The target is a YbjN domain-containing protein from Chloroflexota.

Target sequence: MIQTYFNQLEAAFAQFTAVSFVLESAIHLEPRPGNQGYVYGTVVFTDQSRFFFREYLDVAAGKIEKLMYTYHYQDAANQLLFRYDNAQHKPALLFLEHKHIGDTDIIQADAPVLSEVLLEIAQMREWV

Starting minibinder: NEIAEILEEIYREIRQEVFDEMDDAEEEMRRSGSGSEEEFLELVDEMFDFLDELREIVREIIRALQ

Modelled complex:
């Protein structure tokens, strides 16, 4: 179950990063005890912007759950462009799953899929 | 079993606090431009090892209550 998800995620990552506007990419998948997993990766784009993601995974009742995730995109000057995560901030948000837009705006956003975030970046930068 | 449910909830609350701290640490490392990803990954491994141990302790206590 977890290995099937790892294989699917790795294939999607490879597909979406095999493009001319990606300079570097890396993905790492680590099984953890108790049918858990940790995945993290990086992408460097031609404009020197960078994307980082992490997922902490549990398998319960035959389903993959993303217990913790981050999908973080920043520019060449390390300024945040957007970040999806489900961390509990202080003061607590009305919603667990959310998206930061720049440094100050936070909106509700369901947990994205990795391929959707990579596509969002490409569209934002008008690479596609 | 109420005690078992309370112990599971305490575990999940501690887990969430660990996740929140790692979220803060990652964001600071990424945005500083000078943070060490290797040092961050070591912190993550240590925190996940801590959570694994805590989970086993909770399960052992619950088993002893049976």
């Amino acid at each position: 179950m977890i290995q099937t998800y790892f294989n699917q995620l790795e294939a999607a990552f490879a597909q979406f990063t095999a493009v001319s506007f990606v300079l570097e990419s890396a993905i790492h998948l680590e099984p953890r005890p108790g049918n858990q997993g940790y995945v993290y990766g990086t992408v460097v784009f031609t404009d020197q912007s960078r994307f980082f993601f992490r997922e902490y995974l549990d398998v319960a009742a035959g389903k993959i759950e993303k217990l913790m995730y981050t999908y973080h995109y920043q520019d060449a000057a390390n300024q945040l462009l957007f970040r999806y995560d489900n961390a509990q901030h202080k003061p607590a948000l009305l919603f667990l799953e959310h998206k930061h837009i720049g440094d100050t705006d936070i909106i509700q956003a369901d947990a994205p899929v990795l391929s959707e975030v990579l596509l969002e970046i490409a569209q934002m930068r008008e690479w596609v | 079993n109420e005690i078992a449910e309370i112990l599971e909830e305490i575990y999940r609350e501690i887990r969430q606090e660990v996740f929140d701290e790692m979220d803060d640490a990652e964001e600071e490392m990424r945005r500083s431009g000078s943070g060490s990803e290797e040092e961050f990954l070591e912190l993550v491994d240590e925190m996940f090892d801590f959570l694994d141990e805590l989970r086993e302790i909770v399960r052992e206590i619950i088993r002893a209550l049976q």

All structures and outcomes here are computed, so every statement about binding is a prediction rather than a measurement.

## Trial 1: E46D

E46D shortens an acidic side chain in the binder's second helix, where it has no steady contact with the target. Predicted affinity is essentially unchanged. D46 makes no steady contact either, and the starting design stays.

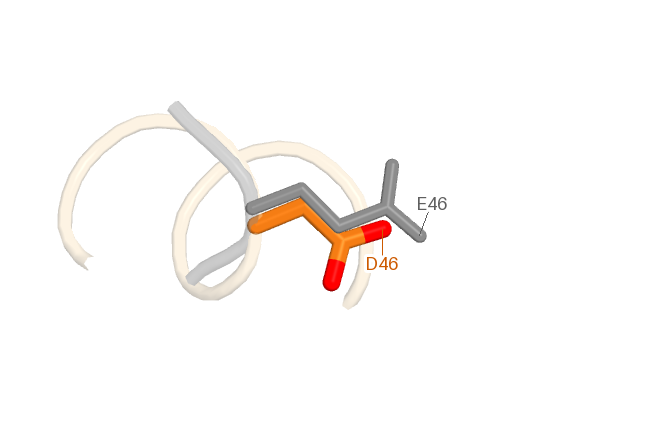
E46D, with no target residue near enough to draw; close-ups show old side chains in gray, new ones in orange and target residues in blue. Here and below, any dashes link polar atoms that lie close in one sampled model; a bond that most other predictions lack is treated as absent in the text.

## Trial 2: E27D

E27D makes the same change in the first helix, where E27 rests against the target's R83. The swap is expected to hurt and is dropped. D27 only grazes the target's H72 and R83. The charge is the same, so lost reach is a likely cause.

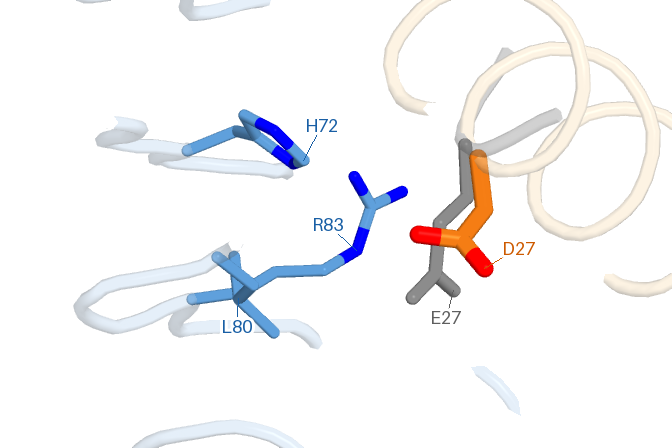
E27D with the target's H72, L80 and R83.

## Trial 3: D20E+E26N+R31E

All three swaps lie in the first helix. D20 hydrogen-bonds to the backbone of the target's Q88. E26 forms salt bridges with the target's R54 and R83 and a hydrogen bond with T70, while R31 touches the target's H72 and L80 and pairs with D103.

Predicted affinity falls sharply, and the set is discarded. The variant cannot be placed reliably on the target. Removing E26's charge and putting an acid near the target's D103 are both plausible causes, but this trial cannot separate them.

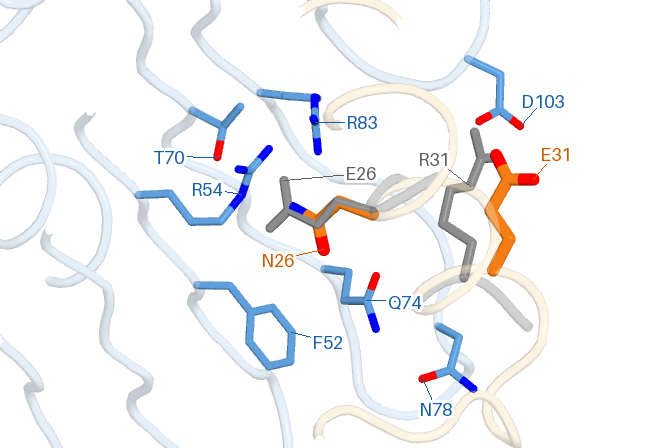
E26N and R31E, overlaid on the earlier pose, with the target's F52, R54, T70 and R83 among the residues drawn.

## Trial 4: E26R

E26R reverses the charge that pairs with the target's R54 and R83. This is expected to hurt badly, and E26 stays. Again no dependable pose emerges, probably because two attractions have become repulsions.

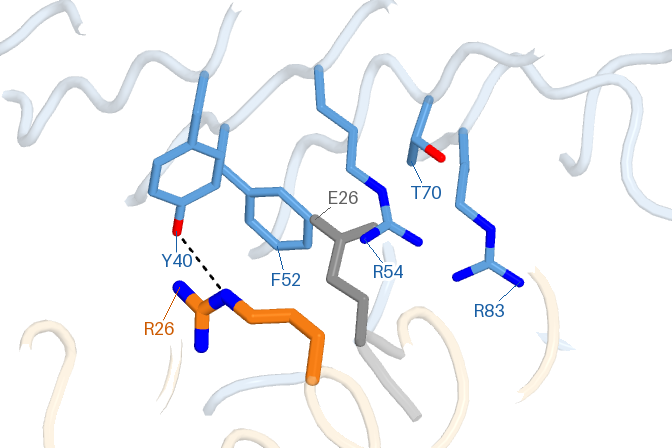
E26R with the target's Y40, F52, R54, T70 and R83.

## Trial 5: D23Y

D23Y replaces a first-helix acid that forms a salt bridge with the target's R83, touches A87 and sits near the like-charged D85. Predicted affinity falls steeply, so the swap is rejected.

Y23 hydrogen-bonds to the target's R83 and lies against D85, A87 and H89. However, the binder's E26 loses its salt bridge to R83, and its D20 lets go of the target's Q88. The bulky ring appears to gain contacts at its neighbors' expense.

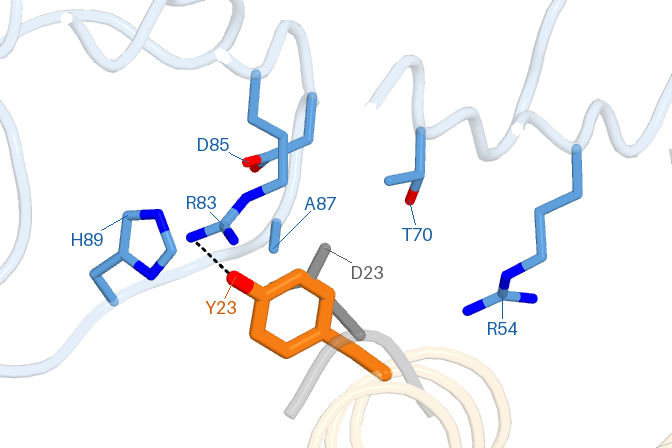
D23Y with target residues including R83, D85, A87 and H89.

## Trial 6: R15Y+D23L+R55M

In the first helix, R15 leans on the target's L67 and D23 pairs with its R83. In the second, R55 brushes the target's P33, G34 and Q36. Together the swaps are expected to hurt greatly, and none is kept. With no trustworthy pose, contacts cannot show which is responsible.

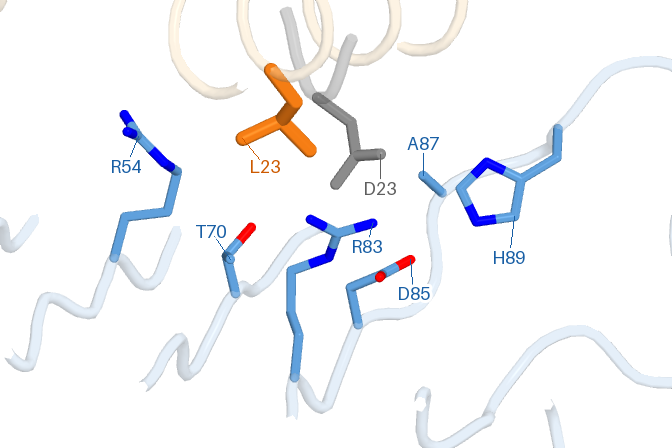
D23L with target residues including R83, D85, A87 and H89.

## Trial 7: L41N

L41N puts a polar amide in place of a second-helix leucine lying against the target's Y40. Predicted affinity rises, making this the best design so far. N41 touches the same tyrosine, so the contacts do not explain the gain.

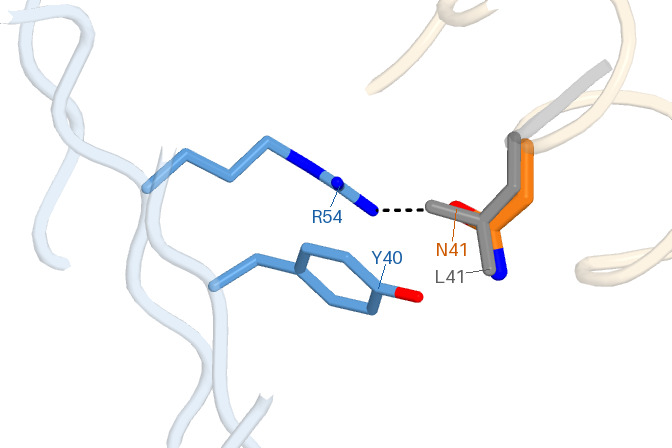
L41N with the target's Y40 and R54.

## Trial 8: R30L

The binder's R30, late in the first helix, lies against the target's F52 and H72 and hydrogen-bonds through its backbone to Q74. With R30L, predicted affinity holds about level, and the swap is set aside.

Leucine keeps all three contacts, suggesting that they need no positive charge. The binder's E26 and M29 gain contact with the target's F52, while its R31 loses the salt bridge to D103, changes that may offset each other.

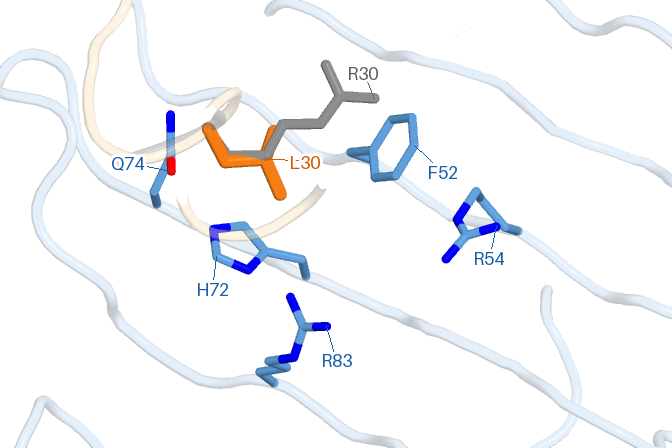
R30L with target residues including F52, H72 and Q74.

## Trial 9: S34F

S34F adds an aromatic ring to the loop between the binder's helices, where serine has no lasting target contact. It is expected to make little difference and is not adopted. The ring finds no steady partner on the target either.

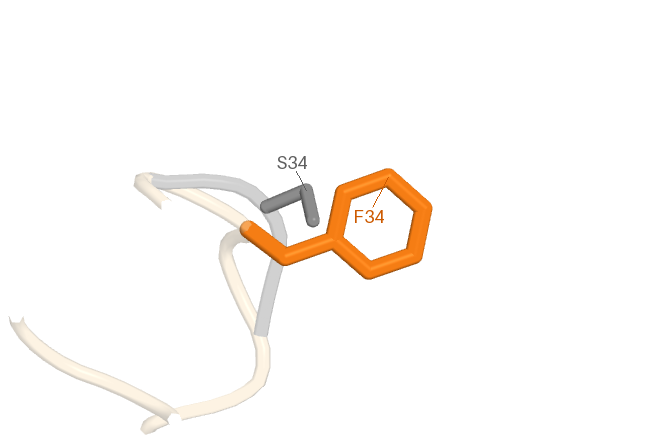
S34F, with no target residue near enough to draw.

## Trial 10: E26H

E26H puts a mostly neutral ring in place of the acid that binds the target's R54, R83 and T70. Predicted affinity falls a long way, and glutamate remains.

H26 touches the target's F52 and hydrogen-bonds to R54, but makes neither salt bridge. Every variant lacking E26 has fared much worse, which suggests that this arginine pair needs a negative charge.

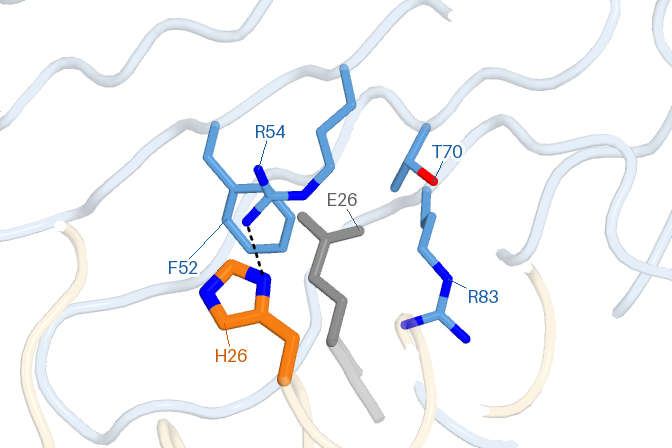
E26H with the target's F52, R54, T70 and R83.

## Trial 11: E27R

E27R reverses the charge of the residue resting on the target's R83. The swap is expected to help, and it joins L41N in the best design so far.

R27 still lies against R83, despite their like charges, and adds a hydrogen bond to the target's H89. The binder's R31 loses its contacts with the target's L80 and D103. Given the result with the shorter aspartate, reach seems to matter more than negative charge at position 27.

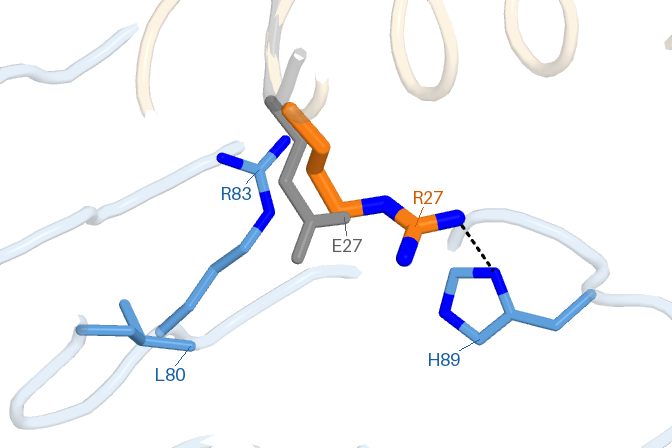
E27R with the target's L80, R83 and H89.

## Trial 12: Q16T+E37M+F48K

The binder's Q16 skims the target's N86 and Q88, and its E37 skims T42 and F52. F48, in the second helix, sits against the target's Y38 and Y56. Predicted affinity falls, and the set is dropped.

T16 touches the target's Q88, and M37 has no steady contact. K48 keeps Y38 and pairs with the target's E30, but leaves Y56 and approaches the positive R32. A charge may suit this aromatic patch poorly, though the other swaps could contribute.

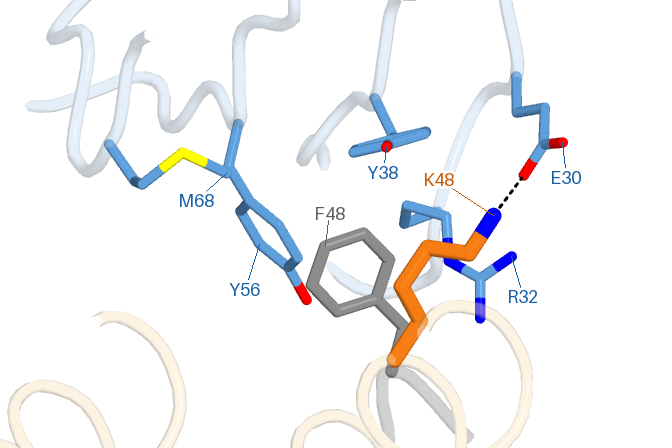
F48K with the target's E30, R32, Y38, Y56 and M68.

## Trial 13: R30L+S34F+F48L

The binder's R30 touches the target's F52 and H72, S34 has no steady partner, and F48 rests on the target's Y38 and Y56. The combination is expected to help, and all three swaps enter the best design so far.

L30 keeps both contacts, and F34 now settles against the target's T42, R50 and F52. L48 retains both tyrosines and also touches R32. The binder's E26 and M29 reach the target's F52 too, although D20 loses Q88.

Fuller nonpolar packing around F52 may explain the gain. Yet R30L and S34F were each neutral on an earlier design, and F48L is untested alone, so no single swap can take the credit.

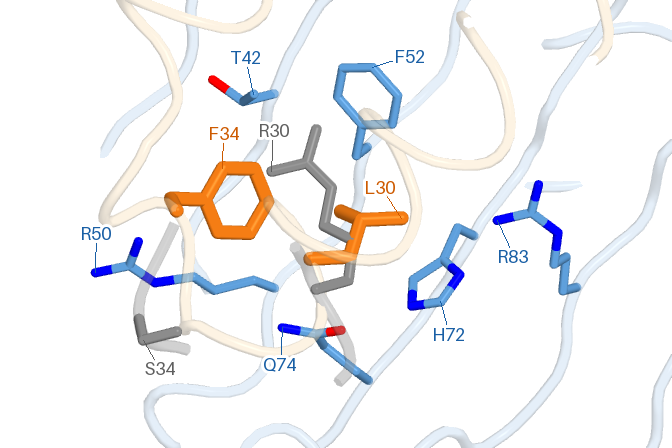
R30L and S34F with target residues including T42, R50, F52 and H72.

## Trial 14: D23L

D23L, now on its own, removes a salt bridge to the target's R83. Predicted affinity hardly moves, and D23 stays. L23 touches the target's A87, and the binder's F40 gains contact with F52. The salt bridge seems dispensable in this design, so tyrosine's earlier penalty may reflect its bulk more than the lost charge.

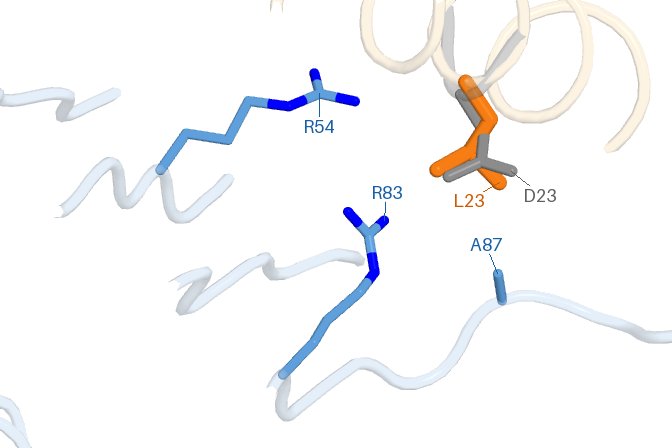
D23L with the target's R54, R83 and A87.

## Trial 15: M22I

M22I puts a branched side chain in the first helix, where methionine meets the target's M68. The swap is expected neither to help nor to hurt and is not kept. I22 preserves the nonpolar contact, which probably suffices, although the binder's F40 slips off the target's R54.

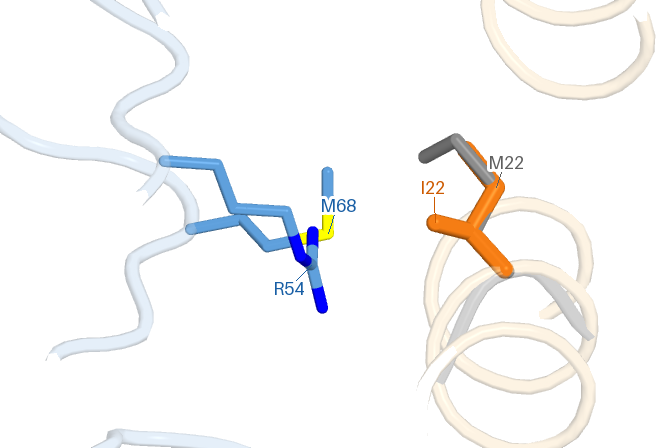
M22I with the target's R54 and M68.

## Trial 16: R55T

R55T shortens a residue that now hydrogen-bonds to the backbone of the target's G34, touches Q36 and pairs with D58. Predicted affinity stays much the same, and R55 remains. T55 only grazes Q36, but the binder's R59 takes over the bond to G34 and its L51 reaches the target's Y56, perhaps compensating.

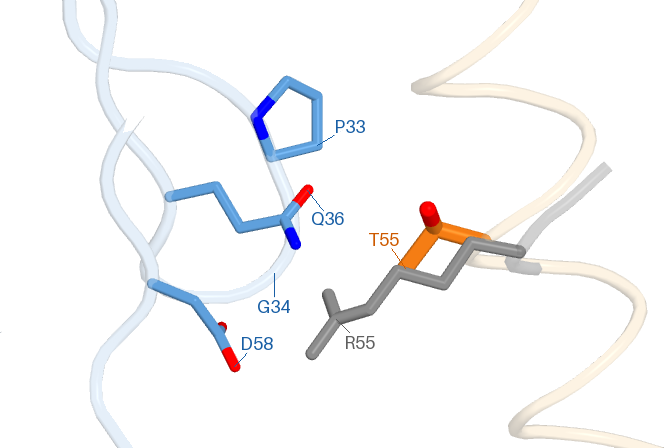
R55T with the target's P33, G34, Q36 and D58.

## What the target wants

The best design overall comes from trial 13 and carries E27R+R30L+S34F+L41N+F48L. Its predicted affinity is far higher than that of the start.

Final sequence: NEIAEILEEIYREIRQEVFDEMDDAEREMLRSGFGSEEEFNELVDEMLDFLDELREIVREIIRALQ

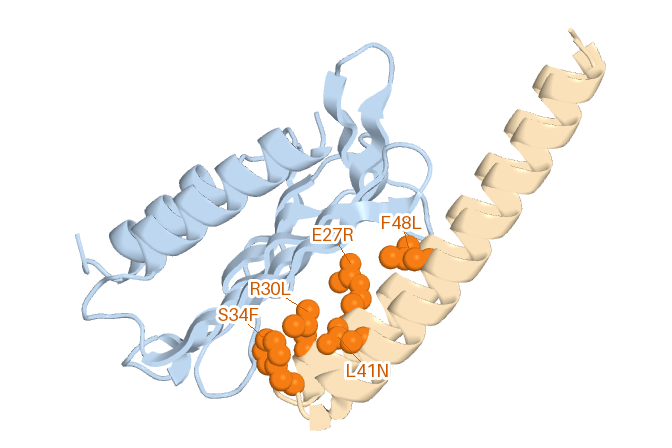
The final complex, with the target in pale blue, the binder in pale orange and the changed side chains as orange spheres.

Above all, the predictions favor glutamate at binder position 26, facing the target's R54, R83 and T70. At 27 they favor a long side chain, best of those tried an arginine, which in the final design pairs with the target's D85.

They also favor, as a set, nonpolar residues at binder positions 30 and 34 around the target's F52 and leucine at 48 against its Y38 and Y56. Asparagine is preferred to leucine at 41, for unclear reasons. The binder's F19, on the target's Y56, L67 and M68, and its D49 and D52, paired with R32, also line the modelled interface but are untested.

Binder positions 22, 46 and 55 tolerate the swaps tried, and 23 accepts leucine in the final design. The predictions argue against removing or reversing the charge at 26, shortening 27, placing a bulky ring at 23 and, less certainly, putting lysine at 48.